The target, a RelE-family toxin from a Capnocytophaga toxin-antitoxin system: MKTKWTINAKLALFNTLDYWTERNDSETYSNKIIVETEKALKEIQENPYQKKYYSEKINLYLKIFFKGKFALYYRIIEEETTIWIIDFRSTKQKPLF

The starting binder, an antibody Fv: VH: EVQLVESGGGLVQPGGSLRLSCAASEFSESYIVMSWVRQAPGKGLEWVSVIYYIILTFYADSVKGRFTISRDSSKNTLYLQMNSLRAEDTAVYYCARVKNKAVLAYWGQGTLVTVSS VL: DIQMTQPPSPLFASVGDRVTITCRASQSIGYSLAWYQQKPGKAPKLLIYKRSNLQSGVPSRFSGSGSETEFTLTISSLQPDDFATYYCQQTYTVPPTFGQGTKVEIK

Here is the predicted structure of the unmutated complex.
Amino acid sequence: MKTKWTINAKLALFNTLDYWTERNDSETYSNKIIVETEKALKEIQENPYQKKYYSEKINLYLKIFFKGKFALYYRIIEEETTIWIIDFRSTKQKPLF
Amino acid sequence: EVQLVESGGGLVQPGGSLRLSCAASEFSESYIVMSWVRQAPGKGLEWVSVIYYIILTFYADSVKGRFTISRDSSKNTLYLQMNSLRAEDTAVYYCARVKNKAVLAYWGQGTLVTVSS
Amino acid sequence: DIQMTQPPSPLFASVGDRVTITCRASQSIGYSLAWYQQKPGKAPKLLIYKRSNLQSGVPSRFSGSGSETEFTLTISSLQPDDFATYYCQQTYTVPPTFGQGTKVEIK
Repeated sequence: MKTKWTINAKLALFNTLDYWTERNDSETYSNKIIVETEKALKEIQENPYQKKYYSEKINLYLKIFFKGKFALYYRIIEEETTIWIIDFRSTKQKPLF
Repeated sequence: EVQLVESGGGLVQPGGSLRLSCAASEFSESYIVMSWVRQAPGKGLEWVSVIYYIILTFYADSVKGRFTISRDSSKNTLYLQMNSLRAEDTAVYYCARVKNKAVLAYWGQGTLVTVSS
Repeated sequence: DIQMTQPPSPLFASVGDRVTITCRASQSIGYSLAWYQQKPGKAPKLLIYKRSNLQSGVPSRFSGSGSETEFTLTISSLQPDDFATYYCQQTYTVPPTFGQGTKVEIK
């Protein structure tokens, strides 16, 4: 399955990277977030239909990664053979579910 | 420091395609964010695209849907696939390493793309 | 998109002059501004980022100031190597737009 990002999800990741780069006056942590996000996406592609972190109410899957610090929310569109990344959040933010 | 070398430029007819390459010795933590910028002859700089590792891409509106930024599986080479080329795409194309979200810290020497009948 | 405006080119100056180049943003960008130098036939070179941070290897005669919508690049004593075109760029949001450039020419 290929992955695609909604515009809102892209901006959420971009704003997270911006926040940490500005706060640290360094790109080092933001670059780690990027690398860990790719690892999480590969894990989602390998096992997309996990049930443990799934909300039937809003039809969303959740992947927590980078030592529990960040979350990807995704939806599977089987007709397109595509995993849509719907949101990216810090686990300090209010979860979608 | 890593040298950036662009290639793949040339003369192409309108509606044609080209694939630009940017070779770097390392796409490690230092070169994880890369960008393409272009400069039409005698004109200023125009940002084209950025890629965050291999997952997140942004495009200028003028190229969205026609150009695709990517990296290979080794992550040593950055690409710009340019389709449906127009005369206004004629420019020198630079690849650059990004720091501090959008700052272009290191630039290649550029490759010329000419779109002409 | 955030528009970046630089004064009309060229700007004429002599060796030893104090040169100022201004850049205006169409909306507030905080301190998120970079300056680049470009000589004919060469790639641009980063001079200053985040308004006032000098890139490694850039001479101390270059400095940046301003905030929000008004920014200035200053060359305290112009050297022969400084005759070039200077671009500002906002680094606040996507797309990270450039000014049209200001060419510094010999008087």

The site is mostly helical. It combines hydrophobic target residues, including Leu13, Phe14, Leu17, Ile34 and Leu41, with the basic Lys10 and the acidic Asp18, Glu22, Asp25, Glu27 and Glu38. The antibody meets it largely through CDR-H2. Binder residues are marked VH or VL, and numbering is sequential along each chain.

Each step makes one or two replacements in the running best, which is initially the starting Fv. All structures and effects here come from computation, with nothing measured in the laboratory.

The first step combines VH Tyr53 to Lys with VH Ala102 to Thr, and is predicted to strengthen binding. In CDR-H2, the tyrosine lies against target Ile34, Val35 and Glu38. Lysine keeps those contacts and adds a salt bridge to Glu38, a plausible benefit of a long hydrocarbon stem with a charged tip. Nearby, VH Ile55 gains a backbone hydrogen bond to target Trp5. VH position 102, in CDR-H3, makes no lasting contact with either side chain, though its contribution cannot be separated out. Both replacements are kept.

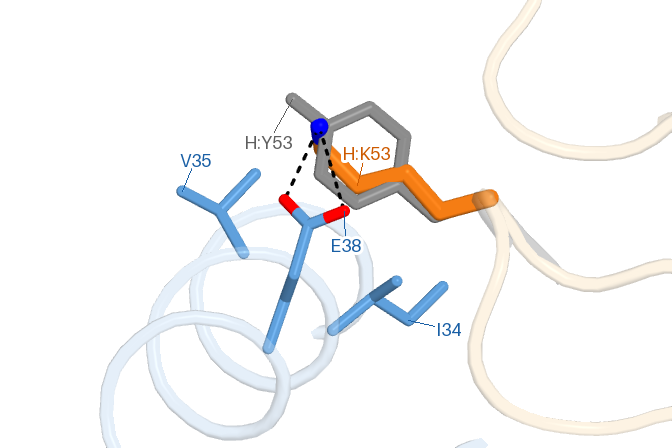
VH Tyr53 to Lys, with the old side chain in gray, the new one in orange, and target Ile34, Val35 and Glu38 in blue. Dashes in these pictures mark polar contacts in a single prediction; only those that persist from model to model count as bonds in the text.

VH Phe58 to Asp comes out behind in the prediction. This CDR-H2 ring rests on target Lys10 and Phe14. Aspartate trades that packing for a salt bridge to Lys10, and VH Leu56 loses touch with target Leu13. The charge pair apparently cannot repay the lost nonpolar surface, so phenylalanine stays.

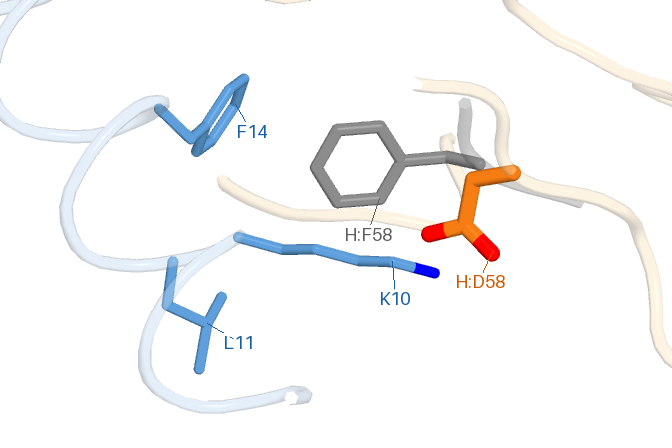
VH Phe58 to Asp, beside target Lys10, Leu11 and Phe14.

Pairing VH Ile55 to Glu with VH Asn100 to Ser is predicted to weaken binding greatly. The isoleucine sits against target Thr37, Glu38 and Leu41 and bonds through the backbone to Trp5. Glutamate holds none of these contacts, perhaps because an acid is ill suited to a spot between a leucine and another acid. In CDR-H3, serine settles against target Thr21, which asparagine only grazed. VH Ile54 picks up contacts while VH Lys53 loses target Ile34. The pair is dropped.

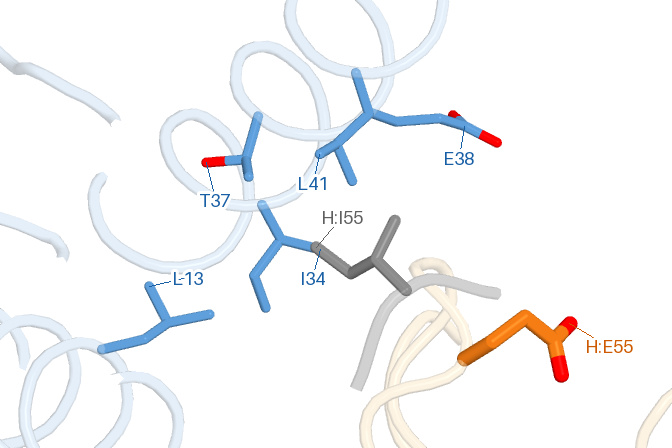
VH Ile55 to Glu, with target Leu13, Ile34, Thr37, Glu38 and Leu41.

VH Phe58 to Ser falls far behind in the prediction and is discarded. Where the ring covered target Lys10 and Phe14, serine only brushes Phe14, and VH Leu56 shifts from target Leu13 to Phe14. Serine may fare worse than aspartate because it gives up the packing with no salt bridge in return.

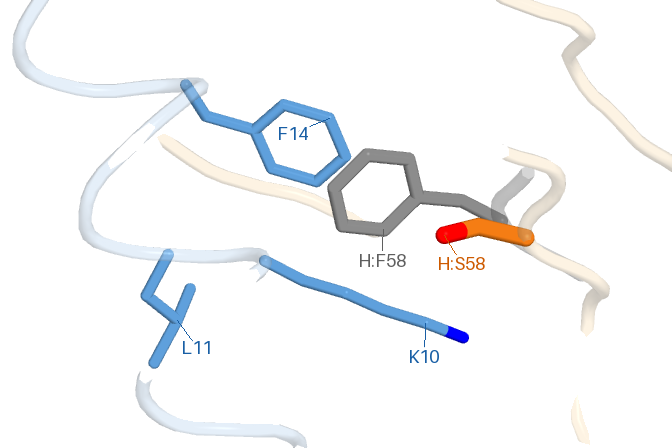
VH Phe58 to Ser, beside target Lys10, Leu11 and Phe14.

VH Lys101 to Leu comes out ahead in the prediction. This CDR-H3 lysine touches target Phe14 and forms a salt bridge with Asp18. Leucine gives up the bridge but still touches both residues, and it takes over contact with target Leu17 from VH Tyr52. VH Thr102 now reaches target Phe14 as well. Covering this hydrophobic patch seems to be worth more than the charge pair, and leucine joins the running best.

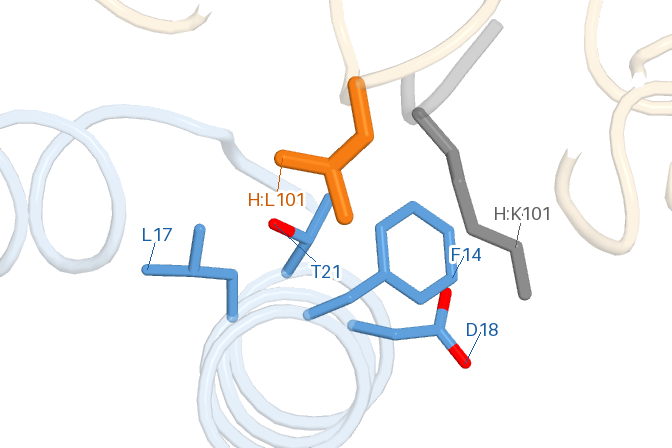
VH Lys101 to Leu, with target Phe14, Leu17, Asp18 and Thr21.

Together, VH Phe58 to Leu and VH Asn100 to Gln are predicted to weaken binding sharply. Leucine keeps target Lys10 but loses Phe14, and VH Tyr52 also moves off target Phe14, onto Leu17. Glutamine preserves the asparagine's contact with target Thr21 and its backbone hydrogen bond to Glu27. Suspicion therefore falls on the missing ring, although the step does not isolate it. Neither replacement is kept.

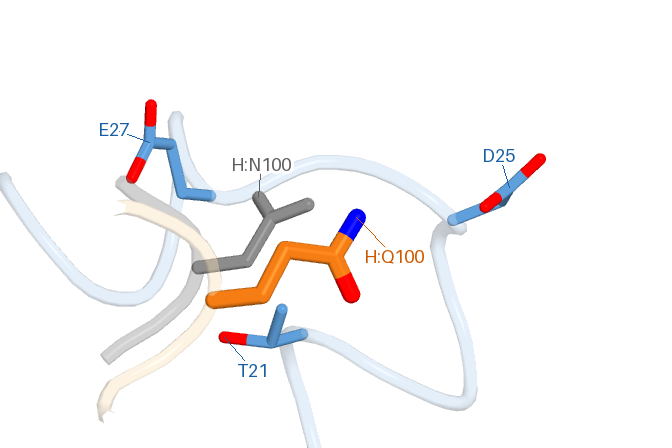
VH Asn100 to Gln, near target Thr21, Asp25 and Glu27.

With VH Ile32 to Pro, in CDR-H1, the design comes out behind in the prediction. Isoleucine spans target Asn31 and Ile34, whereas proline reaches only Asn31. The lost hydrophobic contact is a likely cause, and proline may also constrain the loop. Isoleucine stays.

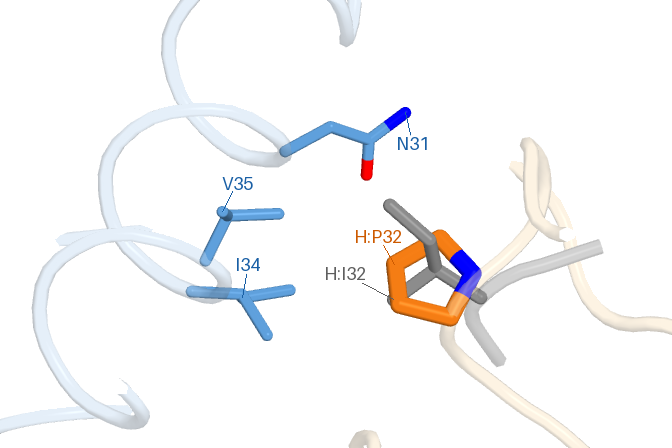
VH Ile32 to Pro, with target Asn31, Ile34 and Val35.

The next step joins VH Ile55 to Met with VL Thr93 to Trp and lands far behind in the prediction. Methionine retains target Glu38 and Leu41 but loses Thr37 and the backbone bond to Trp5. In CDR-L3, tryptophan spreads over target Leu11, Phe14 and Asn15, where threonine hardly reached Phe14, while VH Tyr52 loses its own contact with that ring. Added surface in one place evidently need not improve the whole, and both replacements are set aside.

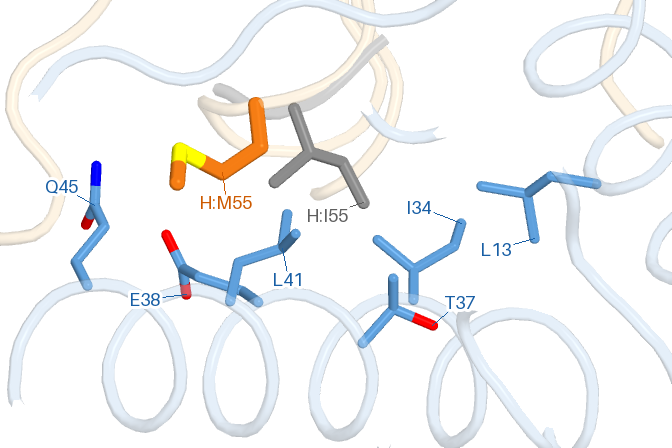
VH Ile55 to Met, among target Leu13, Ile34, Thr37, Glu38, Leu41 and Gln45.

VH Leu56 to Ile, made with VL Ser32 to Arg, is predicted to strengthen binding. In CDR-H2, isoleucine keeps the leucine's contacts with target Lys10 and Leu13 and adds Trp5. In CDR-L1, serine only skims target Glu22, but the longer, positive arginine forms salt bridges with both Glu22 and Asp18. Target Asp18 thus regains the kind of partner it lost with VH Lys101. Either replacement could account for the gain, and both are carried forward.

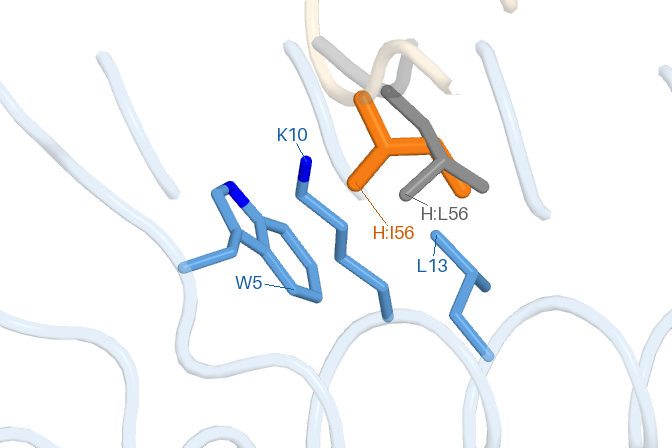
VH Leu56 to Ile, with target Trp5, Lys10 and Leu13.

VH Thr57 to Glu plus VH Asn100 to Leu leaves predicted binding about the same. Glutamate keeps the backbone hydrogen bond to target Lys10 and adds a salt bridge to it. Leucine, like asparagine, touches target Thr21 and bonds through the backbone to Glu27. Such bonds need no particular side chain, which may explain the tolerance. The running best is unchanged.

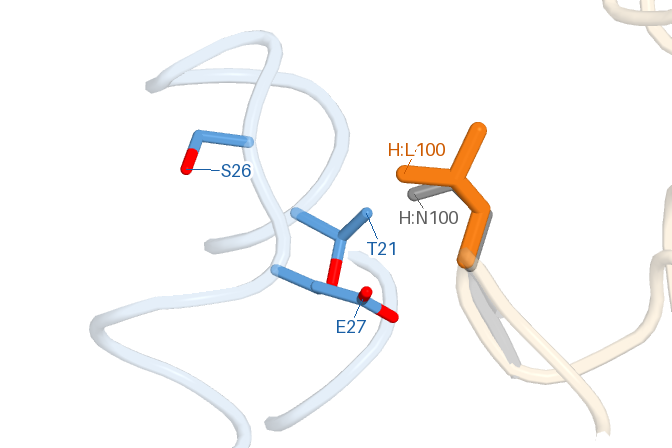
VH Asn100 to Leu, near target Thr21, Ser26 and Glu27.

VL Thr93 to Ser comes out roughly level in the prediction and is not adopted. Threonine has only a glancing contact with target Phe14 and serine has no persistent one, so there is probably little to lose.

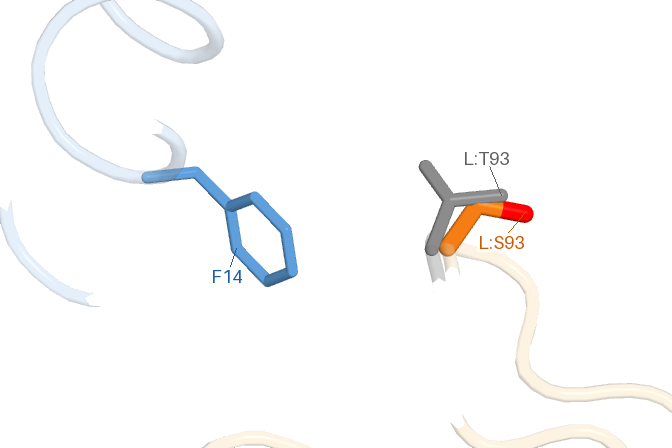
VL Thr93 to Ser, beside target Phe14.

Combining VH Phe58 to Tyr with VL Tyr31 to Lys is predicted to weaken binding. In the running best, the phenylalanine now lies against target Lys10 and Leu11. Tyrosine keeps Lys10 and hydrogen bonds to its backbone, but loses Leu11. In CDR-L1, VL Tyr31 rests on target Glu22 and hydrogen bonds to it, whereas lysine finds no stable partner despite its complementary charge. VH Tyr52 again leaves target Phe14. Either replacement may be responsible, and neither is kept.

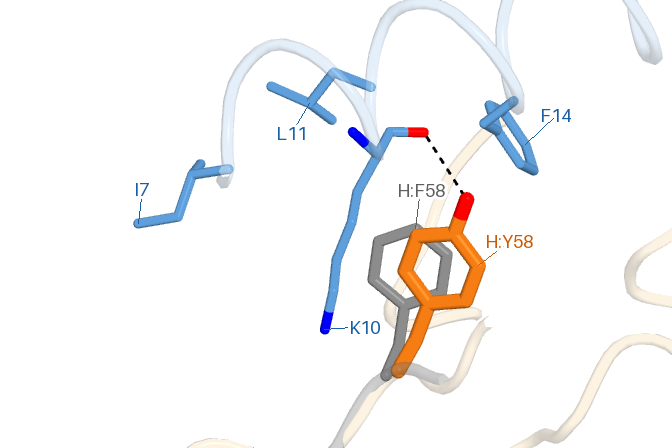
VH Phe58 to Tyr, with target Ile7, Lys10, Leu11 and Phe14.

VH Thr57 to Asp makes little difference to predicted binding. The backbone bond to target Lys10 persists and a salt bridge is added, as with glutamate. The cost of stripping water from the charges may cancel their attraction. Threonine stays.

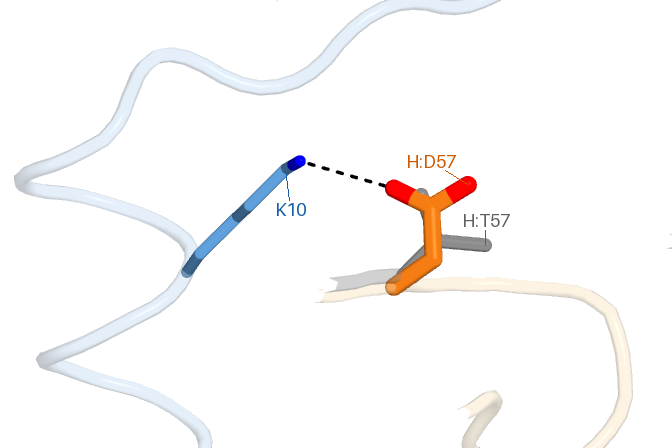
VH Thr57 to Asp, beside target Lys10.

With VH Ile32 to Val and VH Tyr52 to Phe, the prediction is about even. Valine, unlike proline, holds both target Asn31 and Ile34. Phenylalanine keeps the tyrosine's contact with target Phe14 and adds Leu17, and VH Phe58 regains target Phe14. These extra contacts bring no clear gain, and the pair is not adopted.

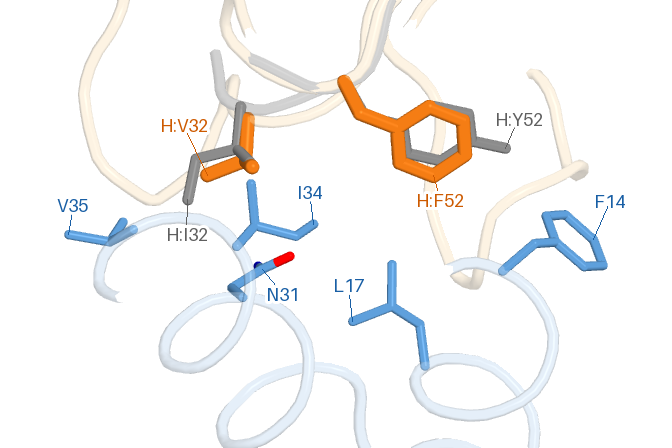
VH Tyr52 to Phe and VH Ile32 to Val, with target Phe14, Leu17, Asn31, Ile34 and Val35.

VL Tyr31 to Trp with VL Thr93 to Gln leaves predicted binding essentially unchanged. Tryptophan loses the tyrosine's packing and hydrogen bond with target Glu22, while glutamine, like threonine, scarcely reaches target Phe14. The contacts do not explain why the loss costs so little. The running best stands.

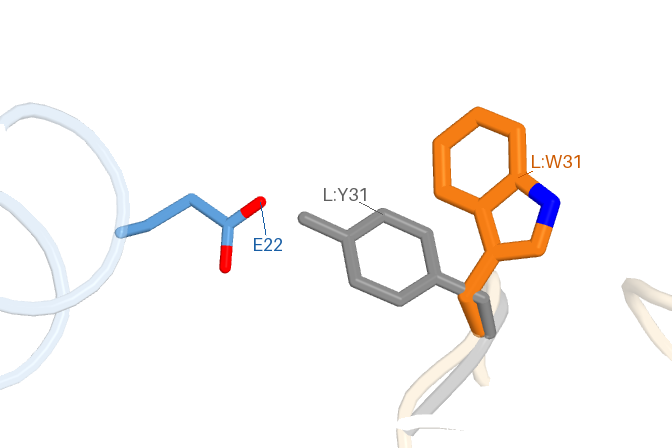
VL Tyr31 to Trp, beside target Glu22.

The best design overall carries VH Tyr53 to Lys, VH Leu56 to Ile, VH Lys101 to Leu, VH Ala102 to Thr and VL Ser32 to Arg. It comes out far ahead of the start in the prediction, and its interface is modelled with confidence.

Its sequence: VH: EVQLVESGGGLVQPGGSLRLSCAASEFSESYIVMSWVRQAPGKGLEWVSVIYKIIITFYADSVKGRFTISRDSSKNTLYLQMNSLRAEDTAVYYCARVKNLTVLAYWGQGTLVTVSS VL: DIQMTQPPSPLFASVGDRVTITCRASQSIGYRLAWYQQKPGKAPKLLIYKRSNLQSGVPSRFSGSGSETEFTLTISSLQPDDFATYYCQQTYTVPPTFGQGTKVEIK

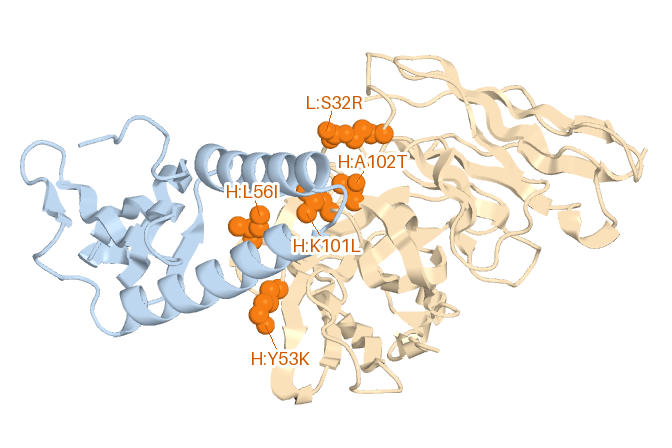
The final complex, with the target in pale blue, the binder in pale orange and the side chains that differ from the start as orange spheres.

Against this target, the predictions favor a hydrophobic center flanked by positive charges. CDR-H2 carries much of the interface, with isoleucine at VH 55 against target Thr37 and Leu41, an aliphatic residue at VH 56 against target Leu13, and phenylalanine at VH 58 beside target Lys10. Target Phe14 is covered by an aromatic ring at VH 52 and by leucine at VH 101, the only replacement that gives a predicted gain when made alone. VH 32 suits isoleucine or valine, which both reach target Ile34. Long basic side chains feature in the favored pairs, with VH Lys53 facing target Glu38 and VL Arg32 facing target Asp18 and Glu22.

The predictions argue against small polar residues at VH 58 and proline at VH 32. They also disfavor leucine or tyrosine at VH 58 and glutamate or methionine at VH 55, though that evidence comes from paired replacements. Acids that bridge to target Lys10 bring no predicted gain, and at both VH 58 and VH 101 the predictions prefer nonpolar packing to a salt bridge.